The target is a fibronectin type III domain-containing protein from a Deltaproteobacteria bacterium.

Target sequence: MRSVIFVAILGLVAACGSEHGDAAAPPVAPTNLAVSNVGGGGHLTWKDNSDNEDHFMVLRKPMGGAYDDVATVDFNGTQYHDSSVVTGTTYVYQIMAMNSAGETTSNEVTFTP

Starting antibody Fv, with VH (prefix H:) and VL (prefix L:) each numbered sequentially from its first residue: VH: EVQLVQSGAEVKKPGASVKVSCKASGYTFTSYIMYWVRQAPGQGLEWIGEINIRRNFKNFNEKFKSRATLTVDTSTSTAYLELSSLRSEDTAVYYCARRSRRDYWGQGTLVTVSS VL: DIQMTQSPSSLSASVGDRVTITCKASQNVQSKLAWFQQKPGKAPKGLIYSATSLQSGVPSRFSGSGSGTDFTLTISSLQPEDFATYYCQQHDTPPYTFGQGTKVEIK

Computed backbone of the complex, before any changes:
Amino acid sequence: MRSVIFVAILGLVAACGSEHGDAAAPPVAPTNLAVSNVGGGGHLTWKDNSDNEDHFMVLRKPMGGAYDDVATVDFNGTQYHDSSVVTGTTYVYQIMAMNSAGETTSNEVTFTP
Amino acid sequence: EVQLVQSGAEVKKPGASVKVSCKASGYTFTSYIMYWVRQAPGQGLEWIGEINIRRNFKNFNEKFKSRATLTVDTSTSTAYLELSSLRSEDTAVYYCARRSRRDYWGQGTLVTVSS
Amino acid sequence: DIQMTQSPSSLSASVGDRVTITCKASQNVQSKLAWFQQKPGKAPKGLIYSATSLQSGVPSRFSGSGSGTDFTLTISSLQPEDFATYYCQQHDTPPYTFGQGTKVEIK
């Protein structure tokens, strides 16, 4: 006689975030960020563990510095080519997956072009 | 109920500027990227640029970079495209869009540039 | 910029026909290819993202395939409401360029 209560609870959960595209939870973080030298630039690849990210940000800093935003990558993205690097400078990269509920970050990778 | 409502049609002379507004409702404005696209009469779609509102990060089609300005007013949930130094070839319908796995588009704003 | 080339530029078909539109990117865009439908006087409507993923509310007669540089939009059984212009767009690398469009006319 009390199973109706569980159906109502499930209905409330299903309504959260779906009507306007806002997410119920942050994306699961990207993993396996790697970088290789392609044409003197940093070619980034990562695993997208999420089906609810709206986009990714490519974050970069010179070693010892602070992160800057370098690029936006559309949803389902798994790579980016950074042609703006300076030969001989060591950089650290991180990928941020973002949605309306928050953001998560990948491992870091180091790159010297 | 996601809605993007754009400002009305504009007629401009060459050399002038235009500022098109896009008022968003029904979602968390600052959490999404806003795209701008235009379409000249009888022609295809052309991506102008985007603004990541939460990051204040902008990216432009190089063709427009020197003349286009993307701004937002978070207190009114409104995005703006300003295009300066207008020419007759800038005559087009200008669209804002919130591009995601489910896209939403404004109704378009006709900008006519004529002498 | 990544150039997107659609084929054909236009086609005529009958209700019930299978329609195929192709899109070729000038460089590898992985699977980051979207398809849009636009009817006269209306904003574009998204159909497919990431080459194969159908947007919510889009009829199942629409499908996408391909990866890398060669992509296809298929309408398995053309309906009268499918009269429109179709655009592909790569969403891999800014600027997010569109194909020139394919006009589908119902005989």

All structures and outcomes here are computed, not measured, so every effect on binding should be read as a prediction drawn from models.

The first step is a single substitution in CDR-H2, H:N52L. It is favored by the calculation, and the new sequence is carried forward as the parent. H:N52 forms an H-bond to the target's H55. H:L52 gives up that bond and packs against H55 and M98 instead, while neighboring H:F57 also reaches T72. The likely inference is that nonpolar contact can make up for the lost H-bond at this position.

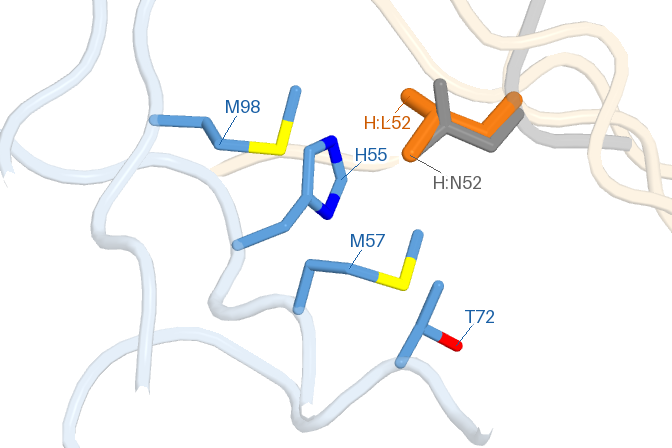
Close-up of H:N52L, with the old side chain in gray, the new one in orange and the target's H55, M57, T72 and M98 in blue. The close-ups each come from a single predicted structure, whose polar contacts are dashed; only those that persist from model to model count as bonds in the text.

The next step changes two residues of CDR-H1 together, H:Y27I/H:I33N. The predicted effect is strongly negative, and the parent sequence is kept. H:Y27 has only slight contact with the target's H20 and D22, and isoleucine has none that lasts. H:I33 packs on H55, whereas asparagine just grazes T72. The binder also settles into a shifted pose, in which H:T28 loses its H-bonds to D22 and H:S31 leaves S100. Replacing a nonpolar side chain with a polar one at H:33 may contribute, but the pair cannot be separated.

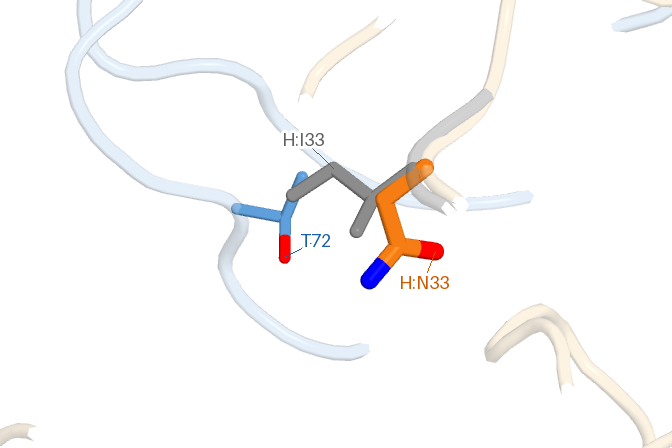
Close-up of H:I33N, with the old binder laid onto the new pose and the target's T72 shown.

Three substitutions follow: H:R102K in CDR-H3, L:K32Q in CDR-L1 and L:D92E in CDR-L3. The combination is favored by the calculation and becomes the parent sequence. On the heavy chain something is lost, since H:R102 has a salt bridge with the target's E19 and H:K102 has no lasting contact. The light chain gains: L:Q32 forms an H-bond to the backbone of F75, and L:E92 forms one to Q79, which the shorter aspartate did not touch. Those new polar contacts plausibly outweigh the missing salt bridge, though no single change can take the credit.

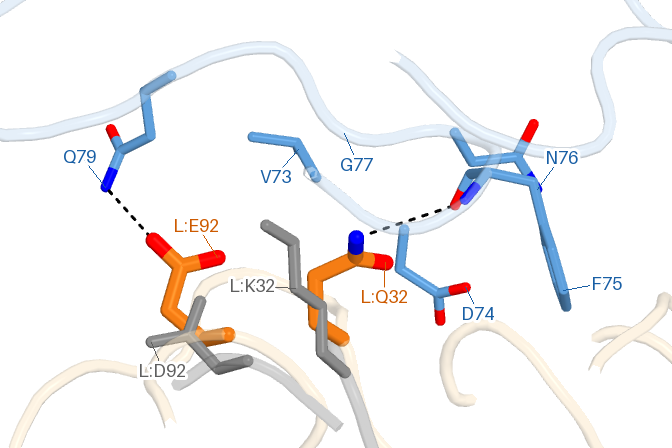
Close-up of L:K32Q and L:D92E, with the target's V73, D74, F75, N76, G77 and Q79.

H:L52W/L:S50N/L:H91Y alters CDR-H2, CDR-L2 and CDR-L3 at once. This set is strongly disfavored, so the parent sequence does not change. H:W52 touches more of the target than leucine does, adding F56 and T72 to H55, M57 and M98. On the light chain, L:N50 still packs on N76 but lacks serine's H-bond to it, and L:Y91 packs on D74 without histidine's H-bond. H:R98 also loses its H-bond to the backbone of H20. One inference is that the larger side chains fit poorly despite the added contact, but which of them matters most is unresolved.

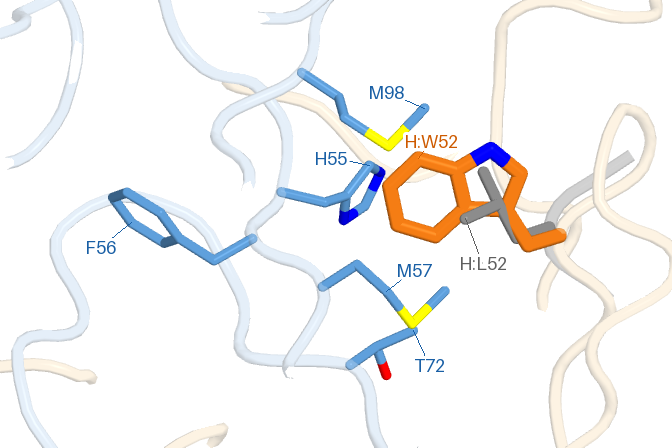
Close-up of H:L52W, with the target's H55, F56, M57, T72 and M98.

With H:S31T/H:F57L, one residue changes in CDR-H1 and one in CDR-H2. The calculation disfavors the pair, and the parent sequence stands. H:T31 keeps serine's packing on the target's S100. H:F57 lies across M57, D69, V70, A71 and T72, while leucine reaches only M57 and A71. Elsewhere, H:R54 loses its H-bond to the backbone of N99, and H:Y104 gains packing on H20. The smaller, non-aromatic leucine probably covers too little surface, although the threonine was not tested apart from it.

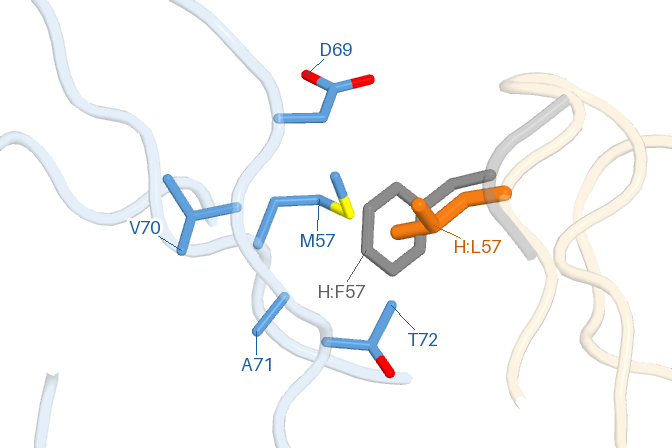
Close-up of H:F57L, with the target's M57, D69, V70, A71 and T72.

L:S50D, in CDR-L2, is tried alone. Its predicted effect is negative, and the parent sequence is retained. The contacts do not show why: serine and aspartate alike form an H-bond to the target's N76 and pack on it. Aspartate is larger and negatively charged, and either property could be unwelcome here, but that is only an inference.

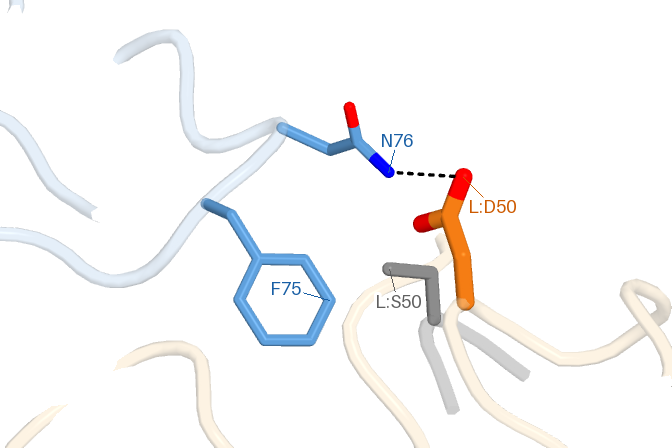
Close-up of L:S50D, with the target's F75 and N76.

The next combination is H:G26N/H:S31L/L:Q30R, two changes in CDR-H1 and one in CDR-L1. It is disfavored by the calculation and not carried forward. H:G26 lightly touches the target's H20, and asparagine loses even that. H:L31 still packs on S100 as serine did, and L:R30 still packs on Q79 as glutamine did. The other visible loss is the packing of H:V2 on H20. Contact with H20 therefore weakens, which may be part of the answer, but the contacts do not identify a culprit among the three.

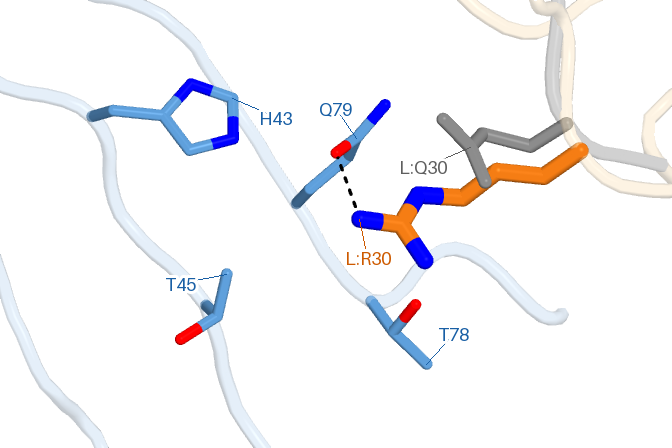
Close-up of L:Q30R, with the target's H43, T45, T78 and Q79.

H:G26L/L:Y49T/L:Y96V joins a CDR-H1 change to one in the light-chain framework and one in CDR-L3. The predicted effect is strongly negative, leaving the parent sequence in place. L:Y49 packs on the target's F75. L:T49 keeps that contact and adds an H-bond to D74, so its own contacts do not look poorer. H:L26 and L:V96 lose the slight touches their predecessors had on H20 and T72. The pose moves as well: H:Y32 gains contacts with D54 and H55, while H:V2 loses H20, H:T28 loses D22 and H:S31 loses S100. Removing two aromatic rings may loosen the light chain's hold, but the three changes are not separated.

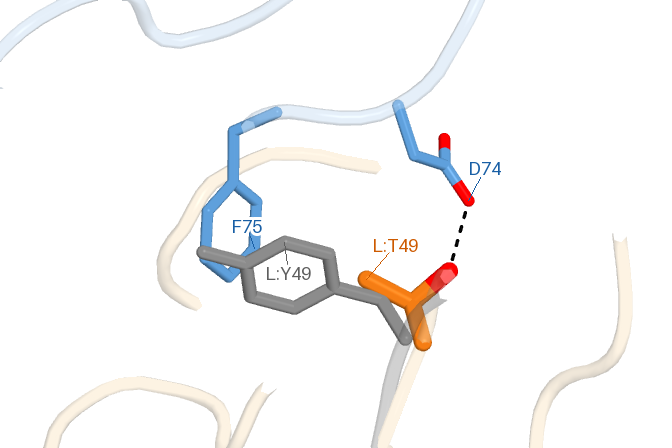
Close-up of L:Y49T, with the old binder laid onto the new pose and the target's D74 and F75 shown.

H:L52S returns to CDR-H2 as a lone substitution. The predicted effect is neutral, and the parent sequence keeps its leucine. Serine exchanges leucine's packing on the target's M57 and M98 for an H-bond to H55, and it still packs on H55. Nearby, H:R54 picks up contact with M98. A small polar residue thus seems able to replace a nonpolar one here. Why serine holds level when asparagine, with the same H-bond, ranked below leucine is not explained by the contacts.

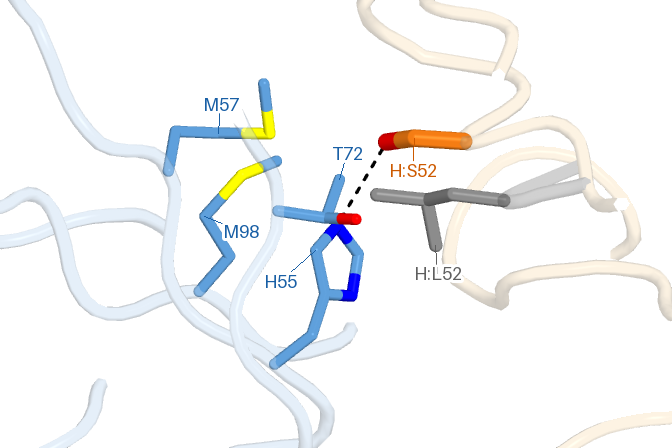
Close-up of H:L52S, with the target's H55, M57, T72 and M98.

H:G26L/H:R54V pairs a CDR-H1 change with one in CDR-H2. The calculation finds essentially no difference, and the parent sequence is unchanged. H:R54 has a salt bridge with the target's E103 and an H-bond to the backbone of N99; valine has neither and only brushes M98. H:L26 touches S18 and H20 lightly. H:E50 loses its H-bond to T72, yet H:R55 gains a salt bridge with E103. That neighboring arginine may compensate for the charge removed at H:54.

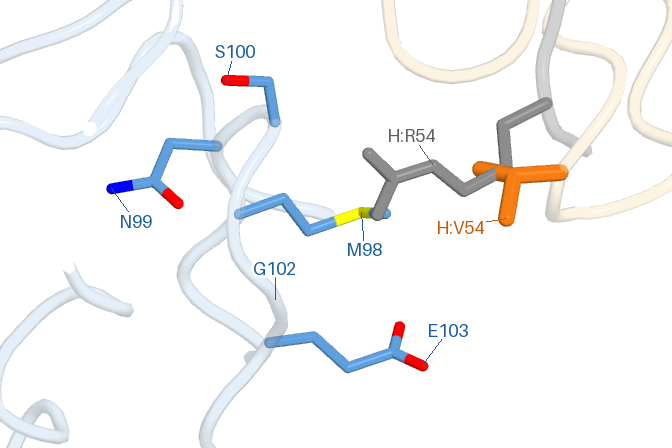
Close-up of H:R54V, with the target's M98, N99, S100, G102 and E103.

H:R101Y is a single substitution in CDR-H3. It is disfavored by the calculation, and arginine stays in the parent sequence. Tyrosine keeps much of the contact, packing on the target's N52, E53 and F75 and forming an H-bond to the backbone of E53. What disappears is the salt bridge with E53 and the H-bond to N76. The reasonable inference is that arginine's positive charge is worth more beside this acidic residue than an aromatic ring.

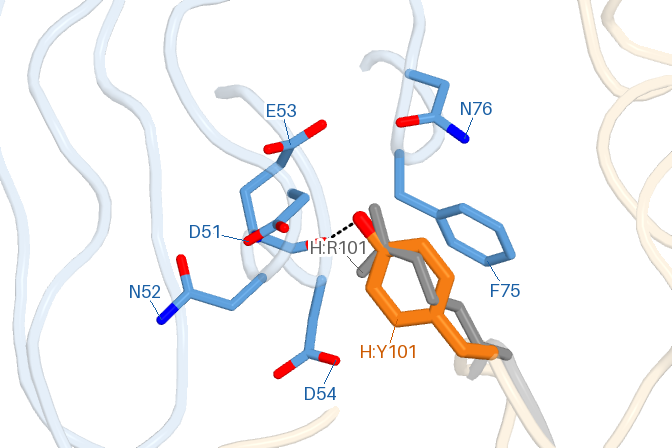
Close-up of H:R101Y, with the target's D51, N52, E53, D54, F75 and N76.

H:R54Y/L:E92S/L:Y96A spans CDR-H2 and CDR-L3. Its predicted effect is about nil, and the parent sequence remains. H:Y54 replaces arginine's salt bridge with an H-bond to the target's E103 and packs on M98 and E103. L:S92 loses the H-bond to Q79, and L:A96 loses a slight touch on T72. H:R98 gives up its H-bond to the backbone of H20, while L:S50 gains one to the backbone of D74. H:R55 again forms a salt bridge with E103, which may help to balance the losses.

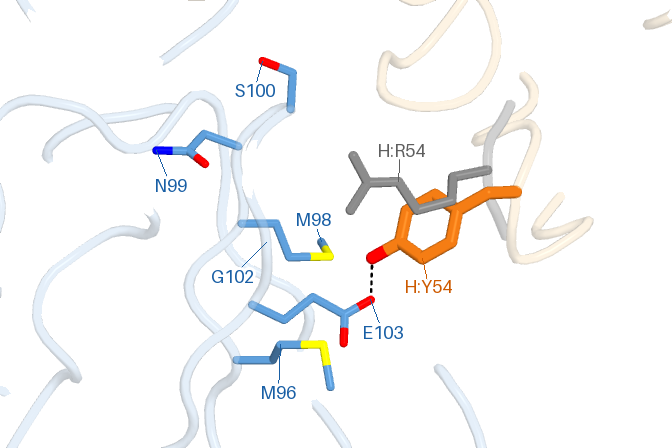
Close-up of H:R54Y, with the target's M96, M98, N99, S100, G102 and E103.

L:H91L/L:P94S changes two positions in CDR-L3. The pair is favored by the calculation and becomes the parent sequence. L:H91 both packs on the target's D74 and forms an H-bond to it; leucine keeps only the packing. Neither proline nor serine at L:94 has lasting contact with the target. The positive result therefore comes with one H-bond fewer, and the contacts do not explain it. At most, they suggest that this H-bond is dispensable.

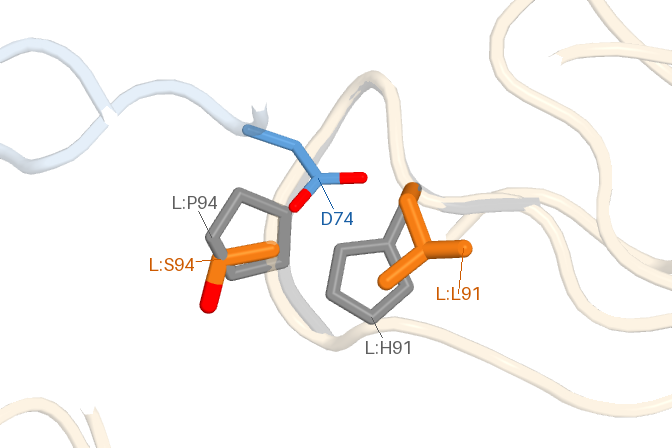
Close-up of L:H91L and L:P94S, with the target's D74.

L:S50L tests CDR-L2 alone. It is strongly disfavored, and the parent sequence keeps serine. Leucine packs on the target's N76 but cannot form the H-bond that serine makes to it. H:R99 also loses its packing on F75, while H:R54, H:R55 and H:R101 each gain a contact. A bulkier, nonpolar side chain appears unsuited to this polar neighbor.

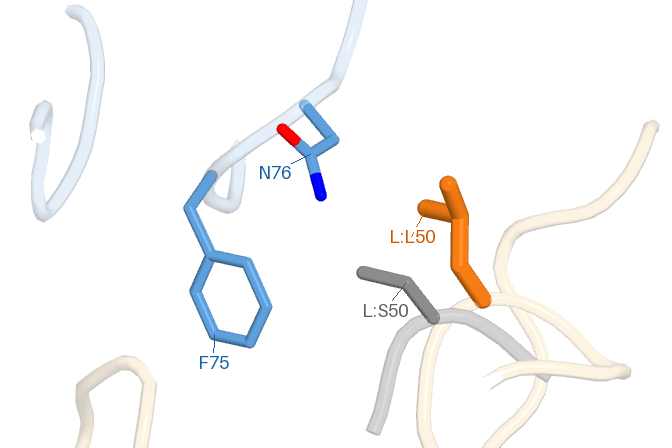
Close-up of L:S50L, with the target's F75 and N76.

H:E50N/H:L52I/L:L91F combines two CDR-H2 changes with one in CDR-L3. The predicted effect is negative, and the parent sequence holds. H:N50 loses glutamate's H-bond to the target's T72. H:I52 packs on M57 and T72 instead of H55 and M98, and L:F91 adds T72 to leucine's contact with D74. Around them, H:I33 leaves T72 and H:F57 leaves V70. The lost H-bond and the rearranged packing may both contribute, but their shares cannot be told apart.

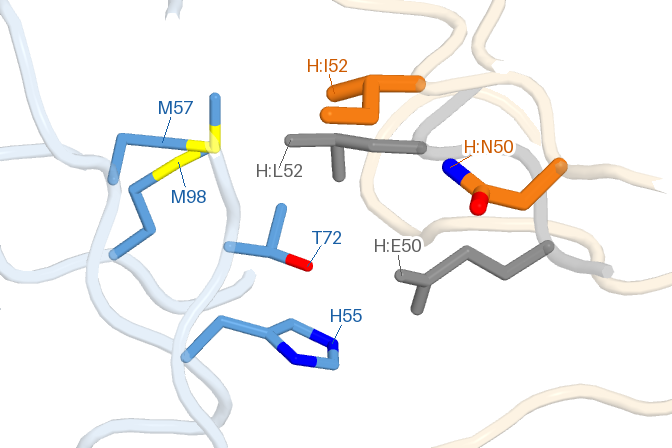
Close-up of H:L52I and H:E50N, with the target's H55, M57, T72 and M98.

H:S100K/H:R101Q/L:L91Y makes two changes in CDR-H3 and one in CDR-L3. The calculation strongly disfavors it, and nothing is carried forward. H:K100 gains a salt bridge with the target's D54 and an H-bond to the backbone of G21, where serine only grazed F75. H:Q101, however, loses arginine's salt bridge with E53 and its H-bonds, retaining only faint contacts. L:Y91 packs on D74 as leucine did. Loss of the charge at H:101 is a plausible cause, and the new salt bridge at H:100 evidently does not rescue the combination.

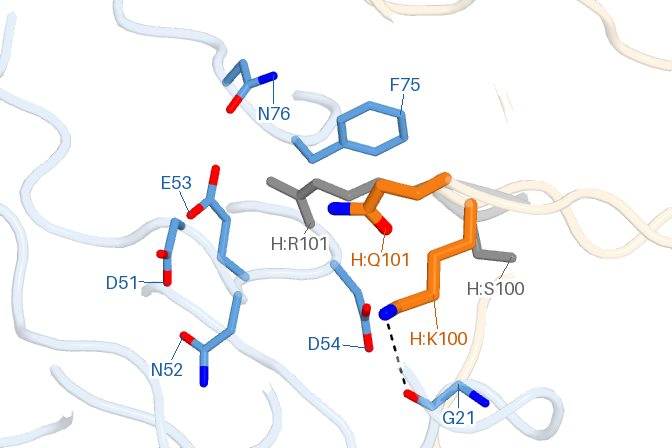
Close-up of H:R101Q and H:S100K, with the target's G21, D51, N52, E53, D54, F75 and N76.

H:K102R/H:Y104N/L:L91V again covers CDR-H3 and CDR-L3. No real change is predicted, and the parent sequence stays. H:R102 forms an H-bond to the backbone of the target's E19, which lysine does not reach. H:Y104 made an H-bond to that same backbone, and asparagine loses it. L:V91 packs on D74 just as leucine does. One polar contact with E19 seems to replace another, consistent with an even result.

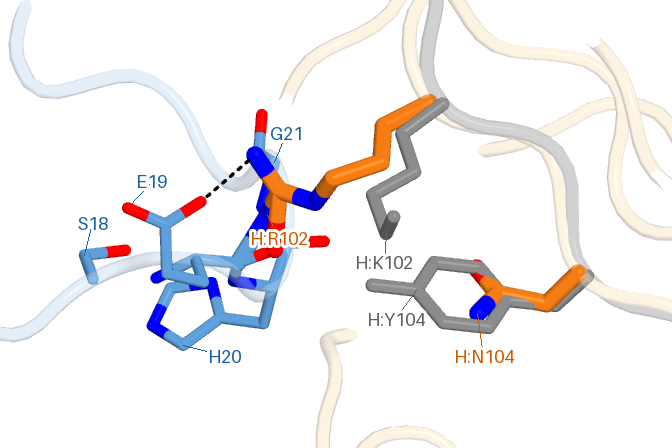
Close-up of H:K102R and H:Y104N, with the target's S18, E19, H20 and G21.

H:T28R/H:R101N pairs CDR-H1 with CDR-H3. Its predicted effect is strongly negative, and the parent sequence is kept. H:R28 exchanges threonine's H-bond to the target's D22 for one to the backbone of S100. H:N101 still packs on F75 but lacks the salt bridge with E53 and the H-bonds arginine made to E53 and N76. The missing positive charge at H:101 probably matters, though the change at H:28 may share the blame.

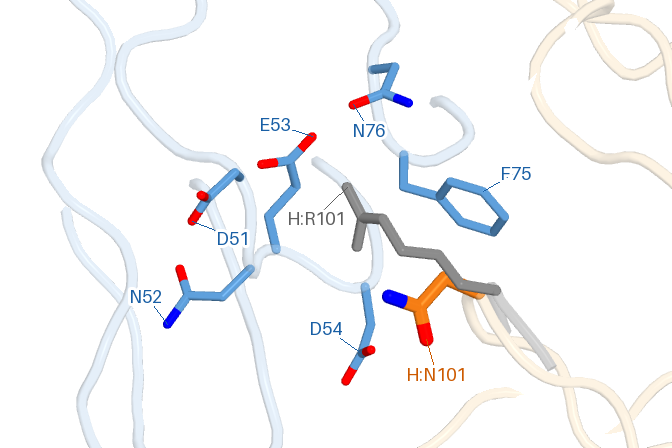
Close-up of H:R101N, with the target's D51, N52, E53, D54, F75 and N76.

The overall best is therefore the parent sequence from L:H91L/L:P94S, which also carries H:N52L and H:R102K/L:K32Q/L:D92E. It is predicted to be far better than the starting design: VH: EVQLVQSGAEVKKPGASVKVSCKASGYTFTSYIMYWVRQAPGQGLEWIGEILIRRNFKNFNEKFKSRATLTVDTSTSTAYLELSSLRSEDTAVYYCARRSRKDYWGQGTLVTVSS VL: DIQMTQSPSSLSASVGDRVTITCKASQNVQSQLAWFQQKPGKAPKGLIYSATSLQSGVPSRFSGSGSGTDFTLTISSLQPEDFATYYCQQLETSPYTFGQGTKVEIK

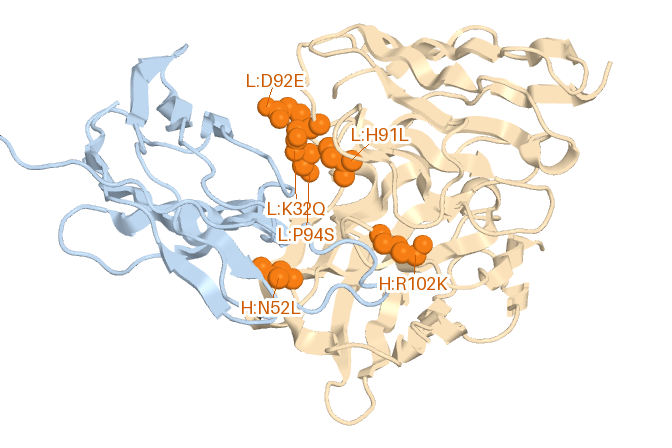
The whole final complex, with the target in pale blue, the binder in pale orange and the side chains that differ from the start as orange spheres.

What this target wants, according to the predictions, is first of all positive charge opposite its acidic residues. H:R101, facing E53, is the clearest case: tyrosine alone is disfavored, and glutamine and asparagine each appear in strongly disfavored combinations. H:R55 and H:R99 form salt bridges with D69 and D74, but neither was varied, so their value is inferred from contacts only. H:R54 is more forgiving, since valine and tyrosine both appear in neutral combinations.

L:50, beside N76, favors a small polar serine. Aspartate and leucine are each disfavored alone, and asparagine belongs to a losing set, so larger side chains are best avoided there. At H:52, near H55 and M98, leucine is favored over asparagine and serine does equally well; tryptophan and isoleucine appear only in disfavored combinations. At L:91, against D74, leucine and valine appear in favored or neutral sets, while the sets that introduce phenylalanine or tyrosine are disfavored.

The predictions also support keeping the broad aromatic H:F57 over M57 to T72 and the nonpolar H:I33 near H55 and T72, though each was tested only alongside another change. L:Q32 and L:E92 offer useful polar contacts with F75 and Q79, but the glutamate may be dispensable, as serine there was part of a neutral set. Finally, more contact is not always better: H:W52 and H:K100 both gained contacts within combinations that fared far worse.